A glutamate on one helix of this bacterial DUF5615 domain-containing protein meets three side chains of the starting nanobody at once. It sits in an acidic patch beside the target's last strand, which pairs with the nanobody's CDR3 loop. All structures and changes in binding described here come from computation, not measurement.

Target sequence: MIILLGENFPLRAYTKLRQEGFSLEHILLGQRGIPDTQIMTRLKREELLFLTQDEDFVEVAPDCKANIIWSQVSQSMPIDKRVEIWVNAVKEFVSKKWKEKFFEFYDDGKLHPIEVTKT

Starting nanobody: QVQLQESGGGLVQAGGSLRLSCAASGSLSNASQTGWYRQAPGKQRELVAAINSGGKIEYANSVKGRFTISRDNAANTVYLQMNSLKPEDTAVYYCNVQKTLRTTIQLTYWGQGTQVTVSS

Folding the sequences together gives this model.
Amino acid sequence: MIILLGENFPLRAYTKLRQEGFSLEHILLGQRGIPDTQIMTRLKREELLFLTQDEDFVEVAPDCKANIIWSQVSQSMPIDKRVEIWVNAVKEFVSKKWKEKFFEFYDDGKLHPIEVTKT
Amino acid sequence: QVQLQESGGGLVQAGGSLRLSCAASGSLSNASQTGWYRQAPGKQRELVAAINSGGKIEYANSVKGRFTISRDNAANTVYLQMNSLKPEDTAVYYCNVQKTLRTTIQLTYWGQGTQVTVSS
């Protein structure tokens, strides 16, 4: 399964996940700004894991084929700790078979399934 | 952060009463709806009772007059008082919280469930 990191993750998170043996793509590593609409089109068509901090991607989740995990980790936390939490959240997702496709997590890194529906 | 924990389930004889509690780890004051669902073996999960942000309450027809939902926002807890219990009320009871994201999206959170068994 390909893991796609959103724009707002530091290179250290990418590097750490690569060291764990995951197949990763990071949106900013291509040196071009990719519009959110292009990312959303990919999420609608591909079964991948998307790690994001941006609510805009949660809003499109009902239309997506991708699995989405939504980080709400505190921005006041030191970067090394935040990276550890993000890595652990990805490891938790891939460690078992989930029926759910959409999750949120906070400072403890524990995935909480959420149902996301259009109003 | 919304994590839901139900309590108060158990075994009770027909005609008896139970009070279910659902404690939320975060504030319920911004929820669009808070309520209780139940699922009996082999059946679909069904609404039992709900209270919306404006205080409007809805009950399933099968429980009207017997069950009462209430909410304590200071305690971040919702309750279900179940009176005149019948064997047909036997089910796993789930706490449910719904929130609106940007008016266009509903987020739905479920508890783990608590068993209610009504013996004849």

Numbering is sequential along each chain, not by an antibody scheme. The glutamate is target E59, and its binder partners are R102, T104 and I105. Every change is made in the binder, and each variant is compared with the parent sequence, the best design up to that point.

## Variant 1: L101D, T103D

In the computational screen, L101D with T103D is predicted to weaken binding greatly. In the parent's CDR3, L101 rests against target E55 and V58, and T103 makes a backbone hydrogen bond to target T119. The variant has no reliable bound structure, but repulsion between two new carboxylates and the acidic helix is a plausible cause.

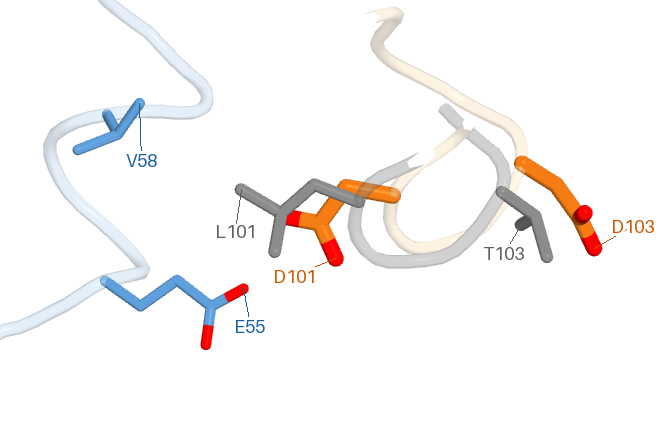
L101D and T103D near target E55 and V58, with old side chains gray, new ones orange and target residues blue. Only one of the repeated predictions is pictured each time, with dashes for its possible hydrogen bonds; some don't hold up in repeat predictions, and the text doesn't count them.

## Variant 2: I105L, L107F, Y109N

Against the target, the I105L, L107F, Y109N form is predicted to perform far worse than the parent sequence. Beforehand, I105 touches target E59, P62 and K118, L107 touches target V116, and Y109 lies on target I114 and E104, hydrogen-bonding to the latter. The variant cannot be placed confidently, so the blame stays undivided.

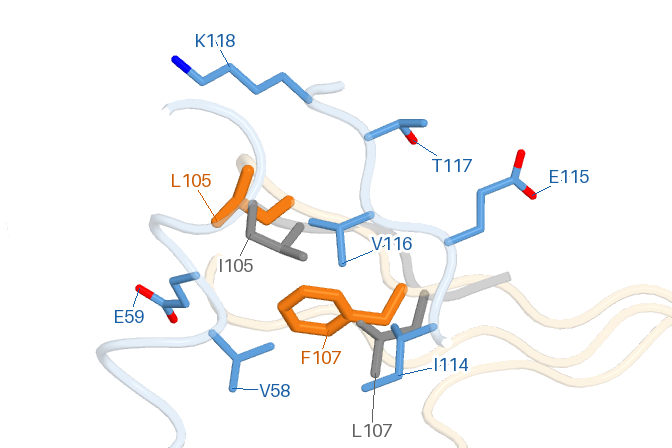
I105L and L107F beside target V58, E59 and I114 through K118.

## Variant 3: I105E, Q106H, T108L

As a result of I105E, Q106H and T108L, predicted affinity falls sharply. Q106 and T108 normally pair backbone to backbone with target T117 and E115. No dependable complex emerges, although a glutamate at 105 would be expected to repel target E59.

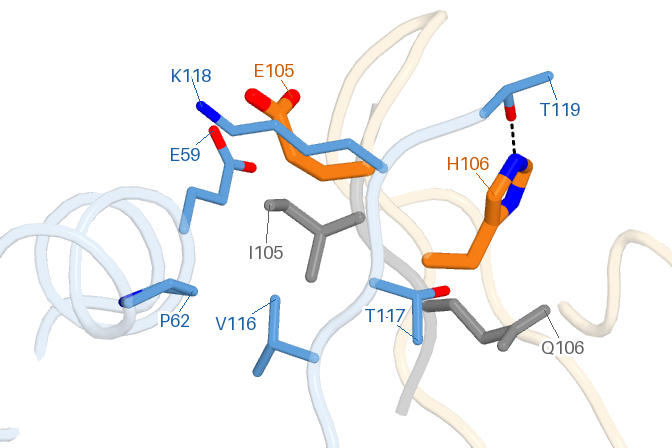
I105E and Q106H with target E59, P62 and V116 through T119.

## Variant 4: T103G, I105V

The T103G, I105V variant is a keeper, predicted to bind better. Glycine preserves the backbone bond to target T119. The smaller valine stays on target E59 but trades P62 and K118 for V116 and T117. Valine suits strands and glycine eases turns, so either could help. Both enter the parent sequence.

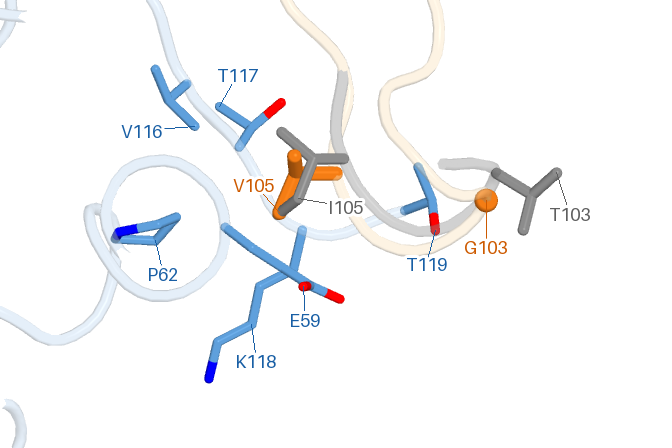
I105V and T103G with target E59, P62 and V116 through T119.

## Variant 5: V105Y, L107M

The screen predicts much weaker binding for V105Y with L107M. In the parent, V105 sits between the target's helix and strand, and L107 now touches target W70 as well as V116. Tyrosine may be too large for that space, though there is no trustworthy structure to confirm it.

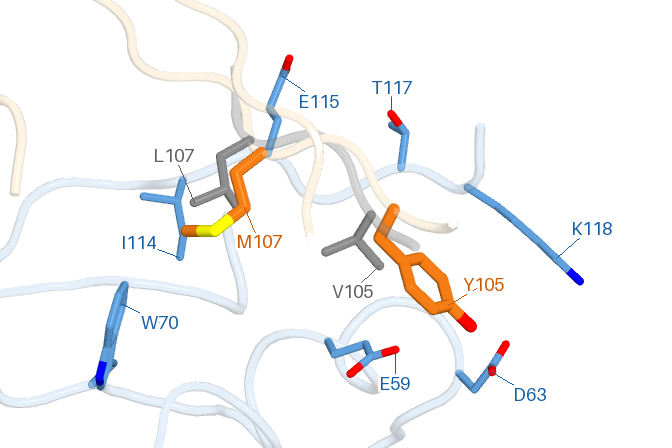
V105Y and L107M amid target residues including E59, D63, W70 and I114.

## Variant 6: R102I, T108I

The R102I, T108I form performs far worse than the parent sequence in the model. R102 makes salt bridges to target E55, D56 and E59, while T108 lies against target E115. The new arrangement is uncertain, but isoleucine cannot replace that positive charge, which probably contributes.

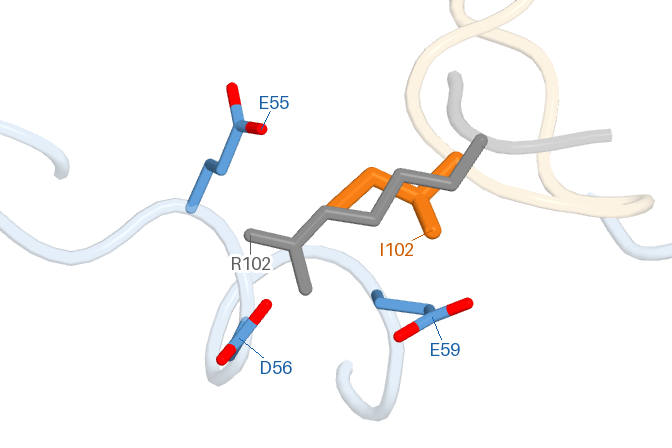
R102I facing target E55, D56 and E59.

## Variant 7: T104N, L107V, Y109H

With T104N, L107V and Y109H, computed affinity drops steeply. The changes put at risk the hydrogen bond from T104 to target E59, the reach of L107 to target W70 and V116, and the contacts of Y109 with target E104 and I114. Without a credible complex, we cannot tell which matters.

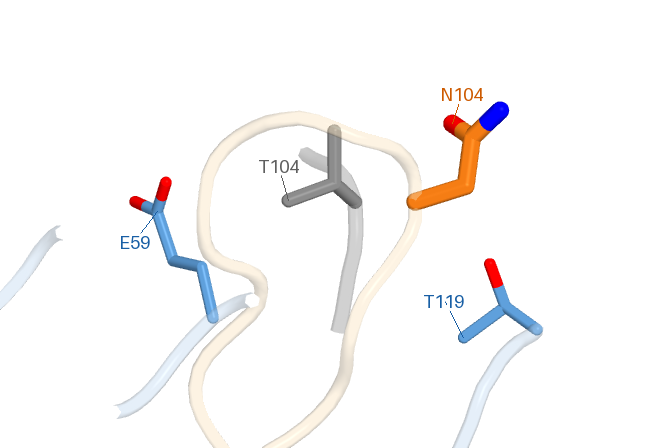
T104N near target E59 and T119.

## Variant 8: R102K, L107M

The R102K, L107M variant is dropped, as it is predicted to bind worse. Lysine keeps the salt bridges to target D56 and E59 but loses the one to E55, perhaps because its amine spans less than arginine's broad guanidinium group. Methionine only grazes target W70 and V116, where leucine sits firmly. Either loss could be responsible.

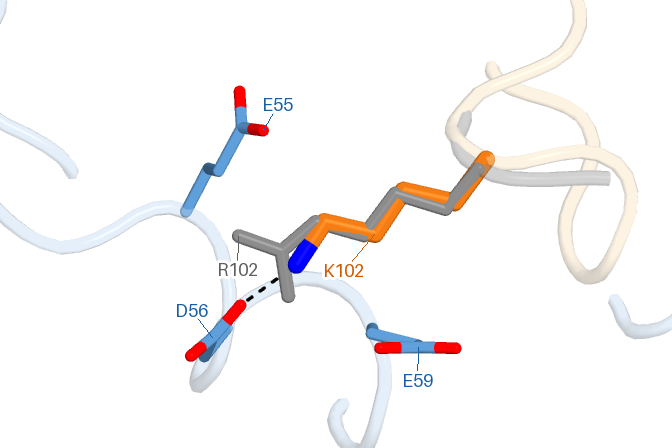
R102K facing target E55, D56 and E59.

## Variant 9: L107R, Y109D

In the screen, L107R with Y109D is predicted to weaken binding severely. No convincing bound structure results. Presumably arginine is a poor partner for the hydrophobic target W70 and V116, while aspartate removes a ring from target I114 and brings negative charge toward target E104.

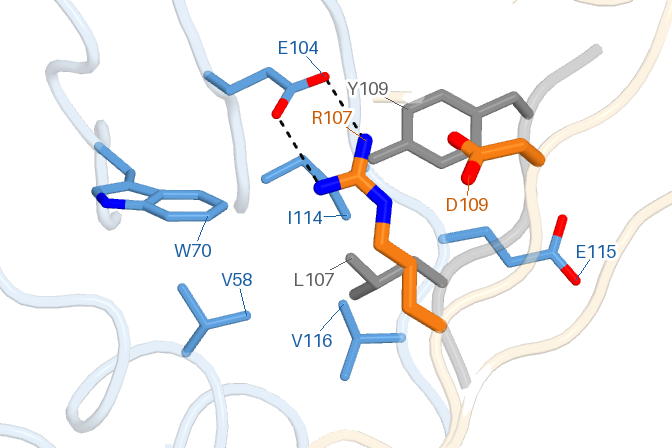
L107R and Y109D with target V58, W70, E104 and I114 through V116.

## Variant 10: N52D, L101F

Against the target, the N52D, L101F form is predicted to outperform the parent sequence. Phenylalanine keeps leucine's contacts with target E55 and V58 and adds E59. Elsewhere, V105 gains target P62, L107 gains target I114, and Y109 lets go of target E104. Position 52, in CDR2, has no steady contact before or after, so the ring is the likelier cause, though it is not tested alone. Both changes carry forward.

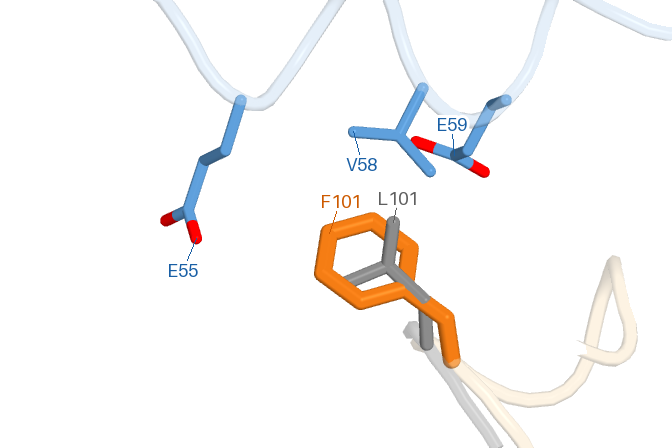
L101F against target E55, V58 and E59.

## Variant 11: Q98E, Q106I

As a result of Q98E and Q106I, modelled affinity decreases greatly. I106 keeps the backbone pairing with target T117 and adds contact with T119, but the binder shifts and V105 leaves target P62. Position 98 in CDR3 has no lasting contact in either form. The contacts do not explain so large a loss.

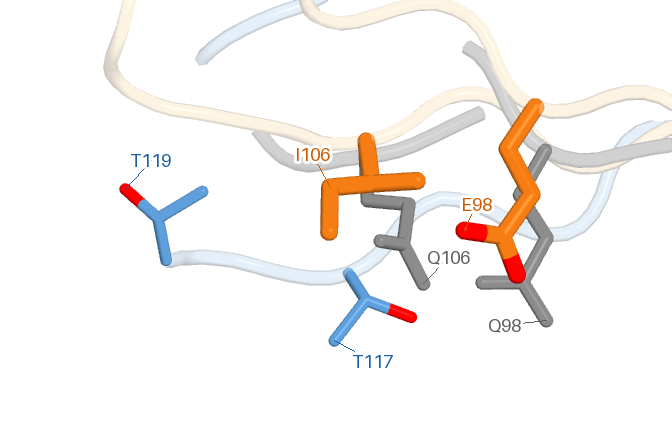
Q106I and Q98E with target T117 and T119.

## Variant 12: N30D, F101L, V105I

The N30D, F101L, V105I variant is set aside, with weaker predicted binding. Two starting residues return: L101 loses target E59, and I105 swaps target P62 and T117 for K118. R102 shifts its packing from target E59 to D56, and Y109 touches target E104 again. Position 30 in CDR1 stays out of contact. The result fits a preference for F101, V105 or both.

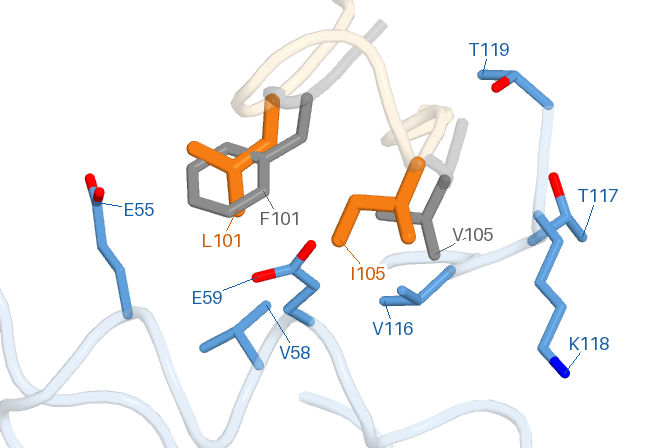
V105I and F101L with target E55, V58, E59 and V116 through T119.

## Variant 13: Q106G, L107F

The screen predicts weaker binding for Q106G with L107F. Phenylalanine adds target V58, W70 and F102 to leucine's contacts, and glycine still pairs with target T117, but V105 loses its hold on that residue. Glycine may loosen the strand, or the ring may displace it. Touching more residues need not mean fitting better.

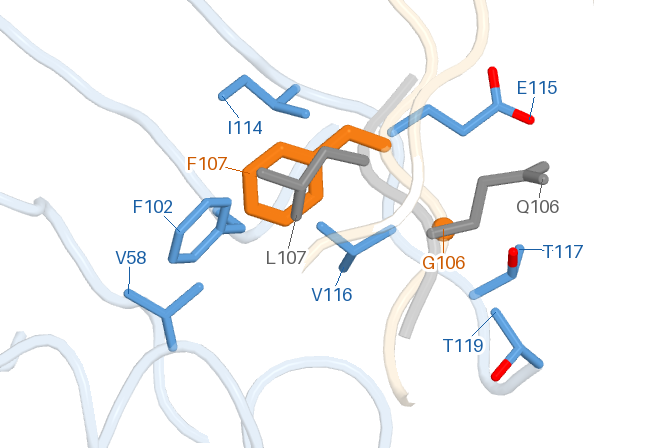
L107F and Q106G among target residues including V58, F102, I114 and T117.

## Variant 14: S32K, T100L, Q106I

The S32K, T100L, Q106I form performs better than the parent sequence in the model, and all three changes are kept. I106 rests on target T119 and L100 brushes it, while G103 loses its backbone bond there. K32 in CDR1 makes no steady contact, though its charge may suit the acidic site. Q106I also appears in variant 11, so its accompanying changes seem to matter.

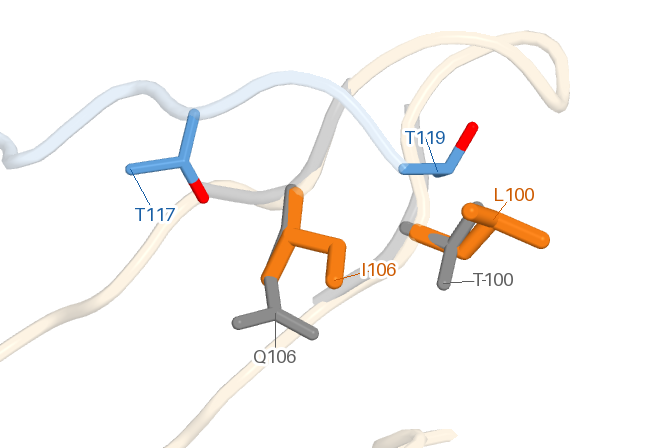
Q106I and T100L beside target T117 and T119.

## Variant 15: F101H, T108Y

With F101H and T108Y, expected affinity falls a long way. Histidine holds target E55 and V58 but loses E59. Tyrosine keeps the pairing with target E115 and also reaches T117. A smaller, more polar ring at 101 or the loss of strand-favoring threonine could hurt, but these modest contact differences leave the size of the fall unexplained.

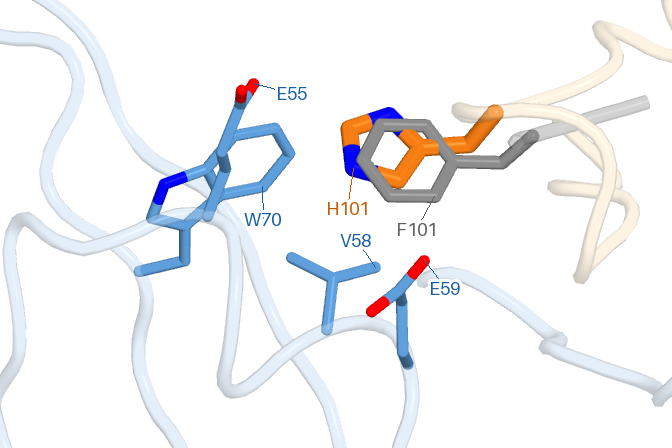
F101H near target E55, V58, E59 and W70.

## Variant 16: G103K, T104E

The G103K, T104E variant is one to drop, computed to bind worse. K103 restores a backbone bond to target T119. The binder's new glutamate keeps its own backbone bonds there but loses threonine's hydrogen bond to target E59. Bringing two acids together may outweigh anything lysine adds.

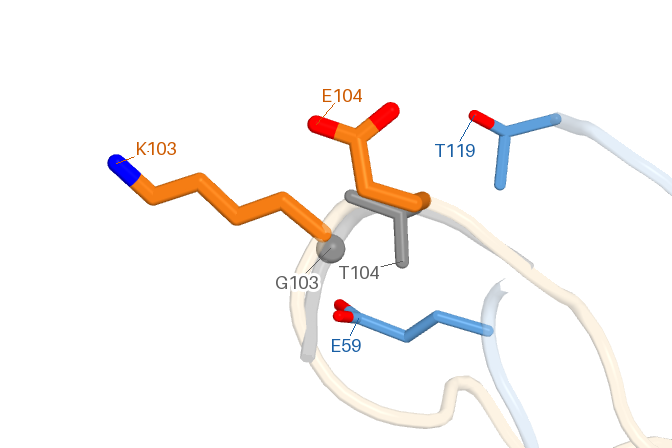
T104E and G103K with target E59 and T119.

## Variant 17: F101Y, L107F

In the screen, F101Y with L107F is predicted to weaken binding. Tyrosine hydrogen-bonds to target E55 and touches V58 and W70, but gives up packing against E55 and E59. As in variant 13, F107 spreads across more of the target while V105 loses target T117. That repetition suggests crowding, although L107F is never isolated.

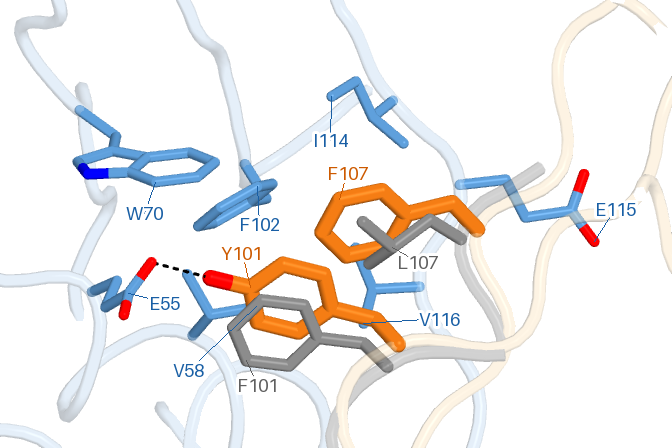
L107F and F101Y with target E55, V58, W70, F102 and I114 through V116.

## Variant 18: L28I, S29A, N30G

Against the target, the L28I, S29A, N30G form is predicted to perform about on a par with the parent sequence, which is retained. These CDR1 positions make no steady contact before or after, which probably explains their tolerance.

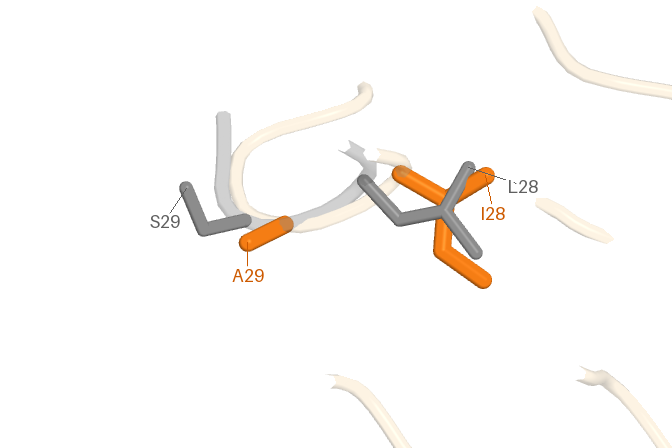
L28I and S29A, with no target residue near enough to draw.

## Variant 19: S29A, Q98E

With S29A and Q98E, predicted affinity roughly holds, and the parent sequence stays. Neither position engages the target steadily, though T108 stops packing against target E115. Q98E is tolerated here alongside I106, so the loss in variant 11 appears to depend on the surrounding sequence.

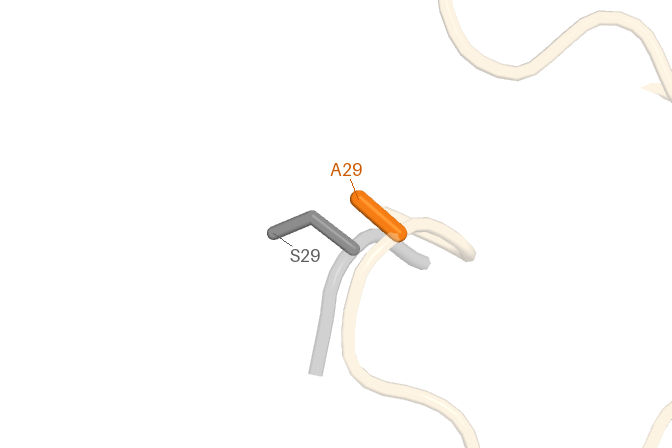
S29A, with no target residue within drawing range.

## What the target wants

The best design is variant 14, which carries S32K, N52D, T100L, L101F, T103G, I105V and Q106I. It is predicted to bind far better than the start, and its interface is modelled with confidence.

Final sequence: QVQLQESGGGLVQAGGSLRLSCAASGSLSNAKQTGWYRQAPGKQRELVAAIDSGGKIEYANSVKGRFTISRDNAANTVYLQMNSLKPEDTAVYYCNVQKLFRGTVILTYWGQGTQVTVSS

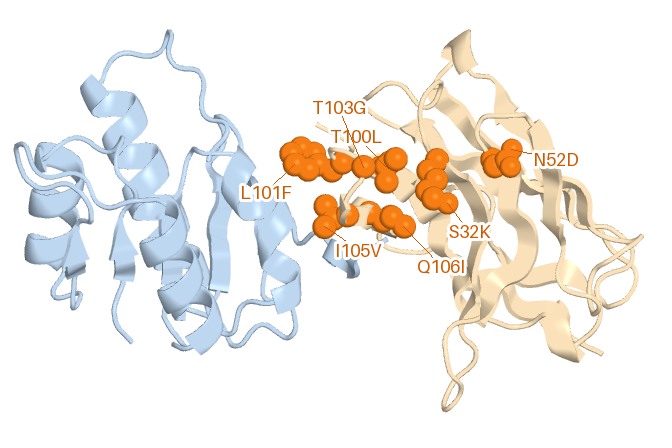
The final complex, with the target pale blue, the binder pale orange and side chains that differ from the start as orange spheres.

The predictions favor a CDR3 that pairs with the target's last strand while covering its acidic helix. Binder T104, I106 and T108 supply backbone bonds to target T119, T117 and E115, and all three have beta-branched side chains suited to a strand. Framework Q1, Q3 and W110 add contacts with target Y106, H112 and E115.

At the helix, the favored binder residues are phenylalanine at 101 for broad packing, arginine at 102 for target E55, D56 and E59, and threonine at 104 to hydrogen-bond with target E59. A compact valine at 105 fits between helix and strand. Leucine at 107 covers target I114 and V116, with tyrosine at 109 also resting on I114.

The predictions argue against acids at binder 101 and 103 through 105, replacing R102, large rings at 105 or 107, more polar rings at 101, and charged or smaller polar residues at 107 and 109. Positions 28 through 30 appear more forgiving. Since every variant combines changes, each single-position preference remains an inference.